# Side-chain swaps in a minibinder for an Aquirufa DUF4440 protein

The target is a DUF4440 domain-containing protein from Aquirufa.

Target sequence: MRNGFYLSLLFILLGLSDLHAQTPLDSLHQPIIRFFDGFSQLNTALFRQNTTPDFILLEAGMIWNIDTLVNKVKPNPTIAYERKNSFTFLTSEQKGDVAWVTYWNQAEIHRGDQIRNVRWLESVVLVRQSGRWKIRLMHSTPMPK

Starting binder sequence: SFLDQFPEDERDDVIDLIKVFIEDVEIRIKELREKGEDTPENIAKAIAEAYENFKDALFMMRW

Backbone model:
């Protein structure tokens, strides 16, 4: 009876490990969330960690790379800054080591006493590199208020 | 005017960023005065740094 209890606990722990194996959707969504945490935390390493070396960003007829974003995000603002992004994932599909995800993205951005609410409709292409999903391409469309 | 280069639905956001820029300048100048370092050269540098932050914020309005 006591040995069966410990074996059942071990089985449950092994089963929880198997059941908690990172789902394909979580592994696709987390790089997107962590990328935008770079803006919220003013931490440009998060941009680099979650993108491929040849990442490009398309927005409003503009083409960006990671170096452009790093140059524009400064870690010690004079003015109080807070930002929170939230996501509504629409489609997430995978074929081999390539995936594509579409989502709504919104933020409430505080700069001193000023508050700005912004929404985007976005898509990304991700590639799996060394067992990790990284963003290769992002297209972002800002939405009207 | 400066605001004419922006779509009408962005102009309030640009005005808000101008207010942030003014506050940034005021904070930097106050810090210089508290240290006794508010020379014309240091004030000009403070304004230039705040202006770079303003330009970055204008750029990042899309984000």
């Amino acid at each position: 009876m006591r040995n069966g209890f410990y074996l059942s606990l071990l089985f449950i722990l092994l089963g929880l490990s198997d059941l908690h194996a990172q789902t394909p959707l979580d592994s696709l969504h987390q790089p997107i969330i962590r990328f935008f945490d770079g803006f919220s935390q003013l931490n440009t390493a998060l941009f680099r960690q979650n993108t491929t070396p040849d990442f490009i960003l398309l927005e409003a007829g503009m083409i960006w790379n990671i170096d452009t974003l790093v140059n524009k995000v400064k870690p010690n603002p004079t003015i109080a800054y807070e930002r929170k992004n939230s996501f509504t994932f629409l489609t997430s599909e995978q074929k081999g080591d390539v995936a594509w995800v579409t989502y709504w993205n919104q933020a409430e951005i505080h700069r001193g006493d000023q508050i700005r609410n912004v929404r985007w409709l976005e898509s990304v292409v991700l590639v799996r590199q060394s067992g990790r999903w990284k963003i290769r391409l992002m297209h972002s469309t800002p939405m009207p208020k | 005017s400066f605001l004419d280069q922006f779509p009408e639905d962005e102009r309030d956001d640009v005005i808000d960023l101008i207010k942030v820029f003014i506050e940034d300048v005021e904070i930097r100048i106050k810090e210089l005065r508290e240290k006794g370092e508010d020379t014309p050269e240091n004030i000009a540098k403070a304004i230039a740094e705040a202006y770079e932050n303003f330009k970055d914020a204008l750029f990042m309005m899309r984000w």

Nothing here was measured at the bench: the structures and the effects on binding are all computed predictions.

## 1. Asp16Glu + Asp24Asn

The first mutant carries Asp16Glu + Asp24Asn, and predicted affinity falls. Both sites lie on the binder's first helix, where Asp16 rests against target Gln114, while Asp24 touches target Thr78 and Ile79 and hydrogen-bonds to the threonine. One swap adds a methylene and the other removes a charge. Modest as that seems, the mutant cannot be placed reliably on the target, and either swap could be responsible.

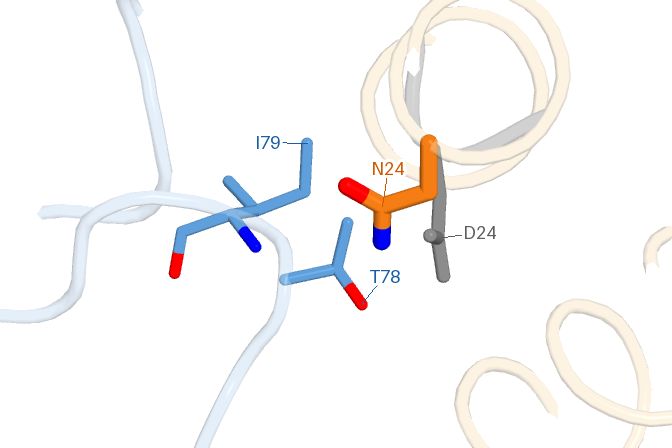
Asp24Asn overlaid on the earlier pose, with the old side chain in gray, the new one in orange, and target Thr78 and Ile79 in blue. Here and below, any dashes link polar atoms that lie close in one sampled model; the text counts only contacts that most of the models share.

## 2. Arg28Thr + Asp56Glu

Arg28Thr + Asp56Glu is a poorer predicted binder than the starting design. Binder Arg28 hydrogen-bonds to target Thr78, and Asp56, on the second helix, forms salt bridges with target Lys72 and Lys74. Threonine may lack arginine's reach, or glutamate may be too long for its site, but the modelled complex is too uncertain to tell.

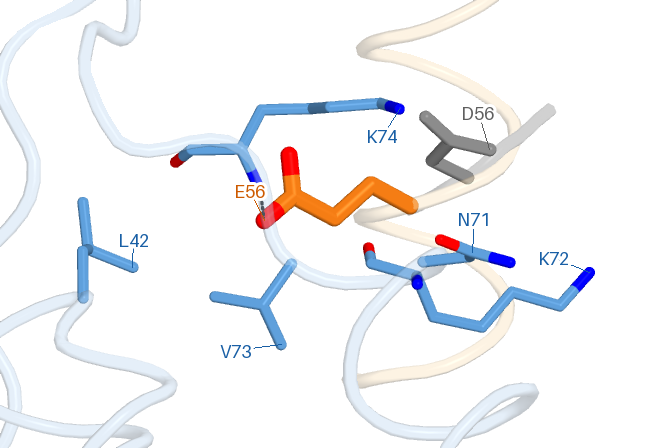
Asp56Glu beside target Asn71, Lys72, Val73 and Lys74.

## 3. Trp63Leu

Trp63Leu, at the tip of the binder's tail, leaves predicted affinity about the same. The tryptophan sits in a largely hydrophobic site that includes target Phe36, Phe39, Leu57 and Met138. Leucine touches target Phe39, Glu59 and Trp64 and keeps the backbone hydrogen bond to target Arg83, although binder Arg62 loses its salt bridge to Glu59. A smaller hydrophobe seems adequate, but the swap is not carried forward.

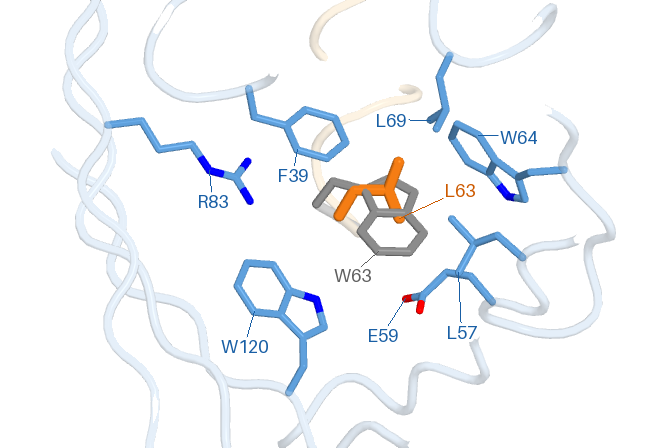
Trp63Leu among target Phe39, Leu57, Glu59, Trp64 and Arg83.

## 4. Glu23Ile + Asp24Leu

Glu23Ile + Asp24Leu is predicted to impair binding. Both first-helix acids lie against target Ile79, which might seem a natural partner for greasy side chains. Leucine, however, cannot replace the hydrogen bond from binder Asp24 to target Thr78. That is only a possible cause, since the swaps come together and the mutant has no clear placement.

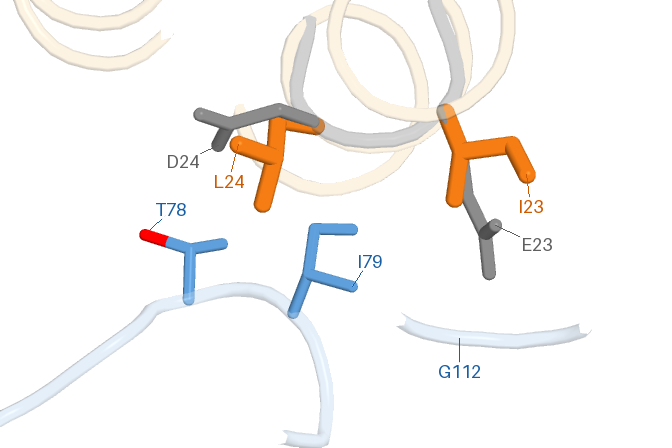
Glu23Ile + Asp24Leu superimposed on the earlier pose, near target Thr78, Ile79 and Gly112.

## 5. Glu23Arg

With Glu23Arg, predicted affinity holds roughly steady. Arginine leans on target Ile79 just as glutamate does. The indifference to a charge reversal suggests that this contact relies on the hydrocarbon stem the two side chains share. The starting design remains the running best.

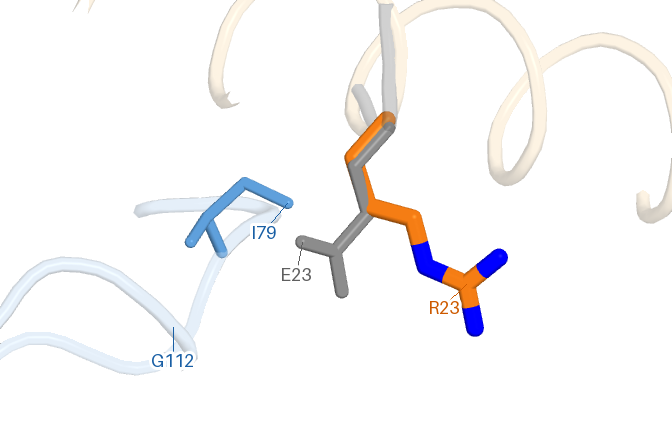
Glu23Arg next to target Ile79 and Gly112.

## 6. Val20Met + Phe59Met

Val20Met + Phe59Met, one swap on each helix, brings a predicted loss. Binder Val20 nestles among target Ile79, Arg111 and Gln114, and Phe59 lies against target Trp64, Thr68 and Lys72. Methionine is also hydrophobic, but its flexible chain may be a poor substitute for a compact branch or a flat ring. No dependable arrangement emerges to show which site suffers.

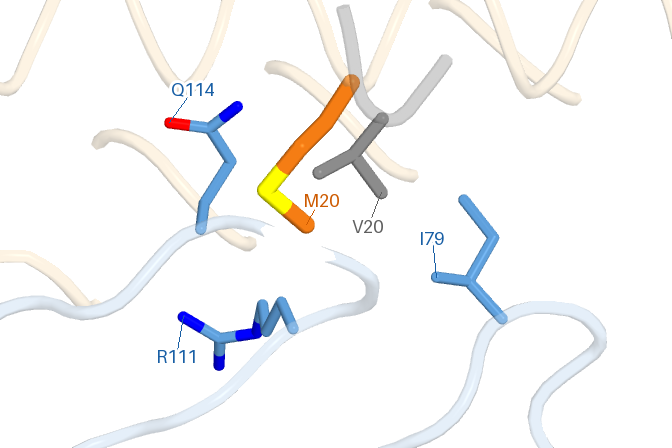
Val20Met with target Ile79, Arg111 and Gln114.

## 7. Asp56Trp

Asp56Trp makes a poorer predicted binder. It replaces a small acid, paired with target Lys72 and Lys74, with the bulkiest side chain available, and the binder's position becomes uncertain. This mutant alone cannot separate the effect of the missing charge from that of the added bulk.

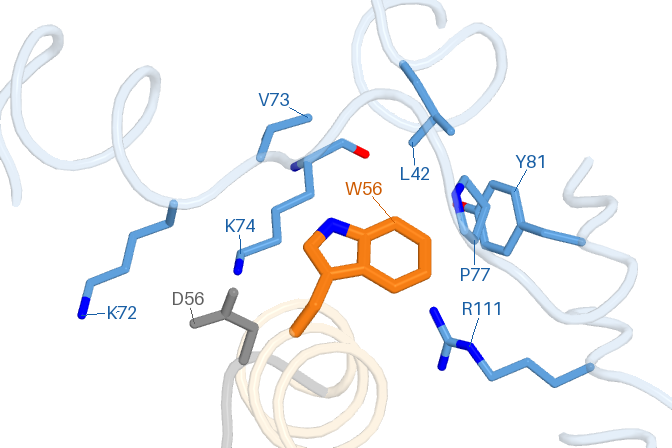
Asp56Trp and nearby target residues, including Lys72, Val73, Lys74 and Tyr81.

## 8. Asn53Tyr

Asn53Tyr produces a large predicted gain and becomes the running best. Asn53, on the binder's second helix, has no consistent contact with the target. Tyrosine reaches the target loop formed by Lys74, Pro75, Asn76 and Pro77, and hydrogen-bonds to the backbone of Pro75. Aromatic rings sit well against prolines, so the benefit plausibly comes from combining that fit with a polar anchor. Binder Asp24 and Arg28 also gain hydrogen bonds to target Asn76, though Glu23 now lies near the like charge of target Asp113.

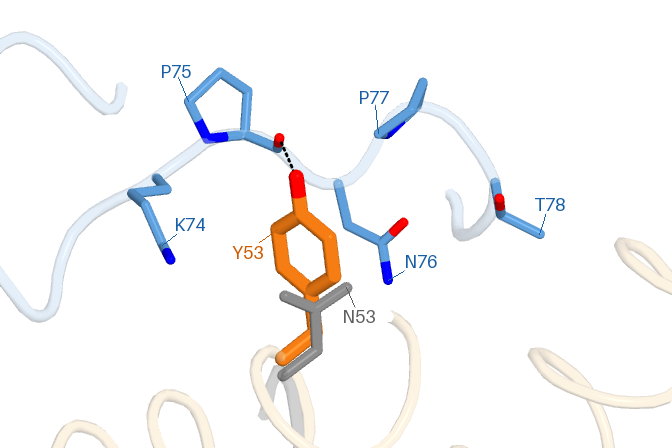
Asn53Tyr alongside target Lys74, Pro75, Asn76 and Pro77.

## 9. Met60Leu + Met61Arg

Adding Met60Leu + Met61Arg makes predicted affinity rise, and both swaps join Tyr53 in the running best. At the end of the binder's second helix, Met60 touches target Val73 and Tyr81, whereas leucine settles against target Trp64 and Lys72. In the tail, Arg61 keeps the backbone hydrogen bond to target Arg116 but gives up methionine's packing there, and Arg62 picks up a contact with target Pro142. Leucine may fit more snugly, but neither swap can be credited alone.

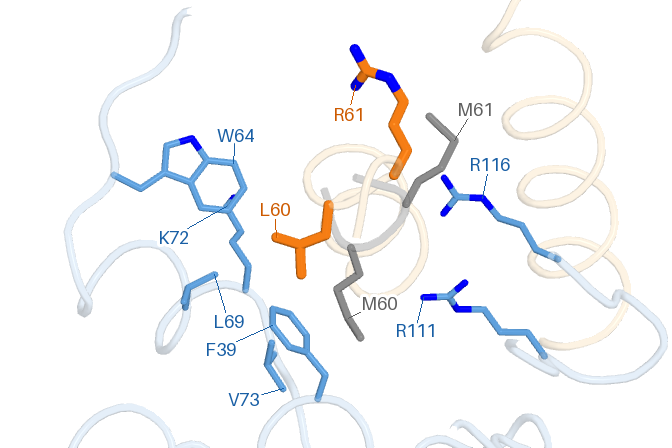
Met60Leu + Met61Arg with target Trp64, Lys72, Val73 and Arg116.

## 10. Asp13His + Asp16Leu

With Asp13His + Asp16Leu, predicted affinity falls sharply. On the binder's first helix, Asp13 forms salt bridges with target Arg116 and Lys145, and Asp16 meets target Gln114 a turn away. Histidine is mostly neutral and leucine is nonpolar, so the pair strips negative charge from beside a positive patch. That could explain why the mutant finds no well-defined position.

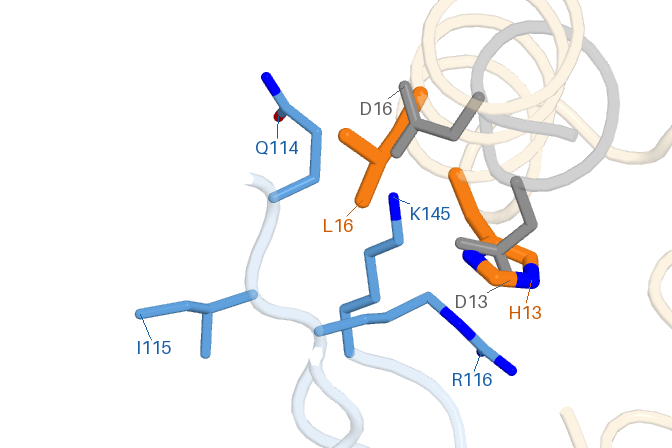
Asp13His + Asp16Leu facing target Gln114, Arg116 and Lys145.

## 11. Arg28Tyr + Leu60Gln

Arg28Tyr + Leu60Gln is a far poorer predicted binder than the running best. Tyr28 touches target Thr78 and Ile79 without arginine's hydrogen bond, and the polar Gln60 keeps target Trp64 but trades Lys72 for Glu59.

The binder also shifts. Its Asp24 and Tyr53 now reach target Arg111, and its Ala57 backbone hydrogen-bonds to target Arg116. Meanwhile, Asp13 loses its salt bridge to that same Arg116, and binder Lys19 leaves target Gln114. The new contacts apparently do not compensate, whichever swap drives the move.

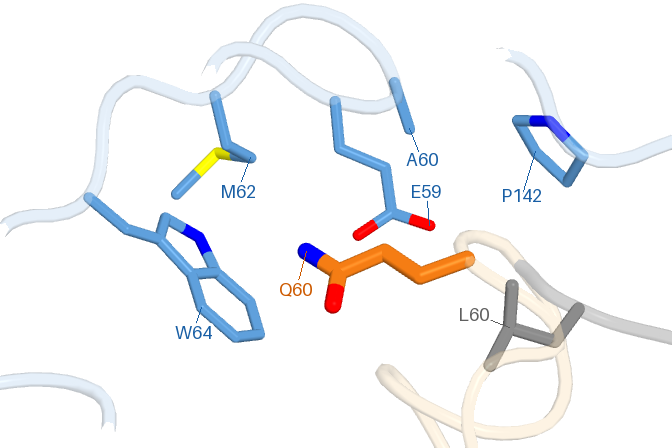
Leu60Gln near target Glu59, Met62 and Trp64, with the old binder overlaid on the new pose.

## 12. Asp13Thr + Asp56Pro

Asp13Thr + Asp56Pro gives a large predicted loss. Threonine cannot form Asp13's salt bridges with target Arg116 and Lys145. Proline removes the acid beside target Lys72 and Lys74 and, lacking a backbone NH, may distort the binder's second helix. Either could account for a complex that is no longer modelled with confidence.

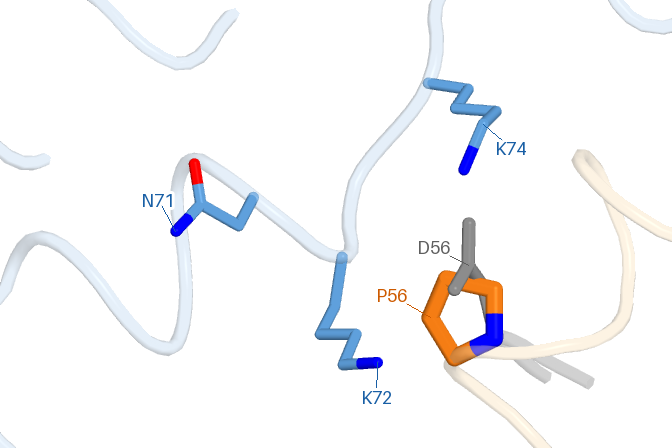
Asp56Pro placed on the earlier pose, beside target Asn71, Lys72 and Lys74.

## 13. Leu60Phe

Leu60Phe is predicted to impair binding. The ring keeps leucine's contact with target Trp64 and reaches target Phe39 and Leu69, but leaves Lys72. Elsewhere, binder Phe59 parts from target Thr68, Asp56 loses its salt bridge to target Lys74, and Asp13 no longer nestles against target Arg116. The larger hydrophobe seems to win its contacts at the expense of the wider fit.

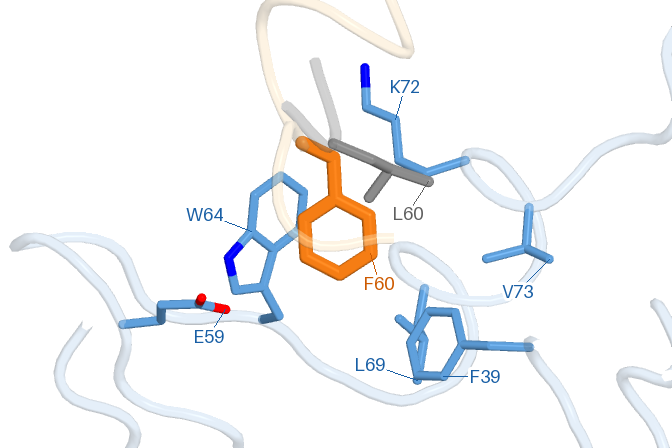
Leu60Phe among target Phe39, Trp64, Leu69 and Lys72.

## 14. Asp16Arg

After Asp16Arg, predicted affinity falls steeply. Arginine still touches target Gln114, but it brings a positive charge close to target Lys145. Binder Glu23 also loses its contact with target Asp113, including a hydrogen bond to that residue's backbone. Repulsion is a likely contributor: a charge reversal tolerated at binder position 23 is costly beside this basic patch.

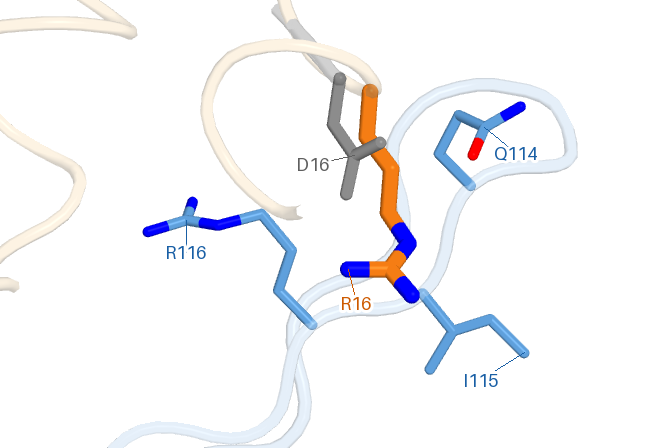
Asp16Arg next to target Gln114, Ile115 and Arg116.

## 15. Asp56Asn

Asp56Asn is predicted to improve binding and is carried into the running best. Asparagine stays against target Lys72 while giving up the salt bridges to Lys72 and Lys74, so the contacts do not explain the gain. The result does suggest that charge is dispensable here, making bulk the likelier problem with Asp56Trp.

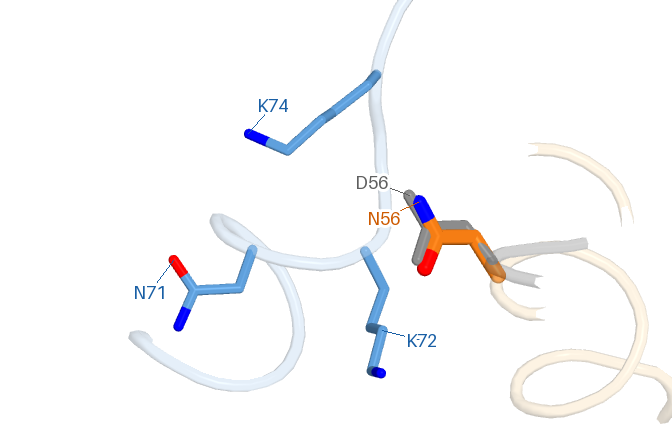
Asp56Asn with target Asn71, Lys72 and Lys74.

## 16. Asn56Tyr

Asn56Tyr results in a large predicted loss. Where the small amide rests against target Lys72, the aromatic ring leaves the binder without a convincing placement. Together with the earlier tryptophan, this points to a site that accommodates large rings poorly, although it is only a helical turn from binder Tyr53.

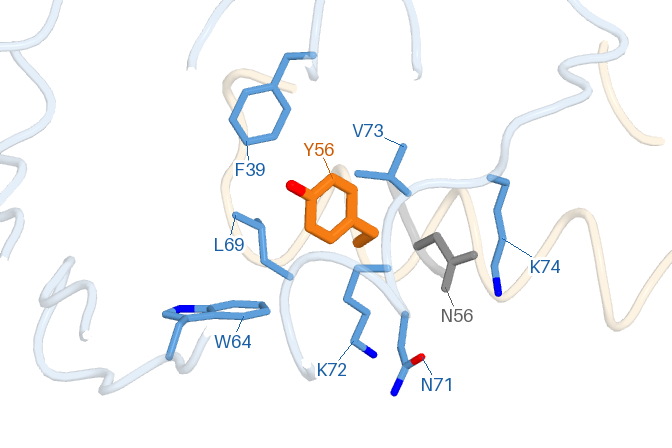
Asn56Tyr and surrounding target residues, including Trp64, Lys72 and Lys74.

## 17. Tyr53Trp

Tyr53Trp is a much poorer predicted binder. Tyrosine lies along target Lys74, Pro75 and Asn76 and hydrogen-bonds to the Pro75 backbone. Tryptophan is wider and carries its hydrogen-bond donor in a different place, so it probably cannot reproduce that fit. Its own contacts are too uncertain to read, but being aromatic does not appear to be enough.

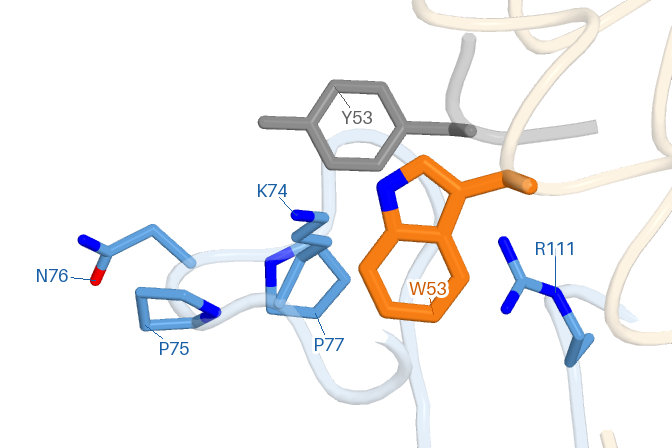
Tyr53Trp by target Lys74, Pro75, Asn76 and Pro77.

## 18. Val20Ile

Val20Ile makes little difference to predicted affinity. Isoleucine meets the same target residues as valine: Ile79, Arg111 and Gln114. Both side chains branch at the beta carbon, and the site seems to accept the extra carbon without rewarding it. The running best keeps valine.

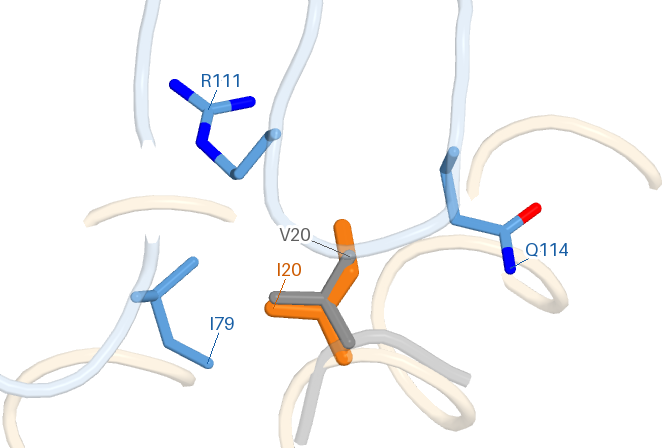
Val20Ile amid target Ile79, Arg111 and Gln114.

## The best design overall

The best design is mutant 15, which carries Asn53Tyr + Asp56Asn + Met60Leu + Met61Arg. It is a far better predicted binder than the starting design, and its interface is modelled with confidence.

Final binder sequence: SFLDQFPEDERDDVIDLIKVFIEDVEIRIKELREKGEDTPENIAKAIAEAYEYFKNALFLRRW

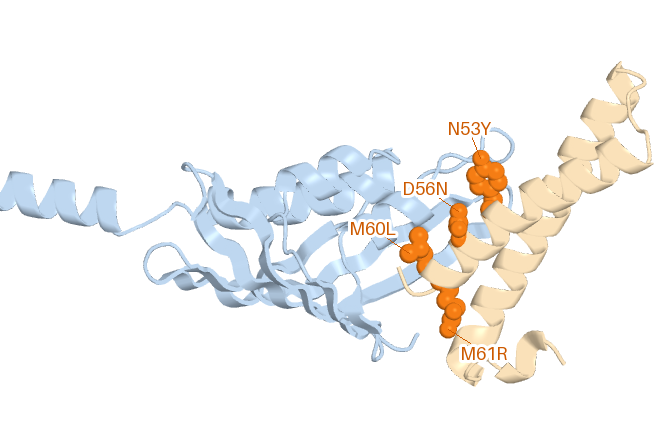
The final complex, with the target in pale blue, the binder in pale orange, and the side chains that differ from the start as orange spheres.

## What this target wants from a binder

On the binder's second helix, the predictions most clearly favor tyrosine at 53, lying along the target loop and hydrogen-bonded to its Pro75 backbone. At 56 they prefer a small, neutral amide to an acid, despite the neighboring target lysines. Binder Phe59 and Leu60 supply hydrophobic contact around target Trp64, though the gain from Leu60 is seen only together with Arg61.

On the first helix, they favor keeping Asp13 and Asp16 near target Arg116 and Lys145, a branched hydrophobe at 20, and hydrogen-bonding side chains at 24 and 28 for target Asn76 and Thr78. The evidence for positions 13, 24 and 28 comes only from paired swaps. Position 23 accepts either glutamate or arginine.

The tail makes backbone hydrogen bonds to target Arg116, Trp120 and Arg83, while its Arg62 pairs with target Glu59. At 63, tryptophan and leucine fare about equally in the starting design.

The predictions argue against arginine at 16, tryptophan at 53, and aromatic rings at 56 or 60. Proline at 56 and glutamine at 60 also look risky, though neither is tested alone. Added bulk is favored at 53, where it reaches an unused stretch of the target, and brings no predicted benefit on its own at the positions already in contact.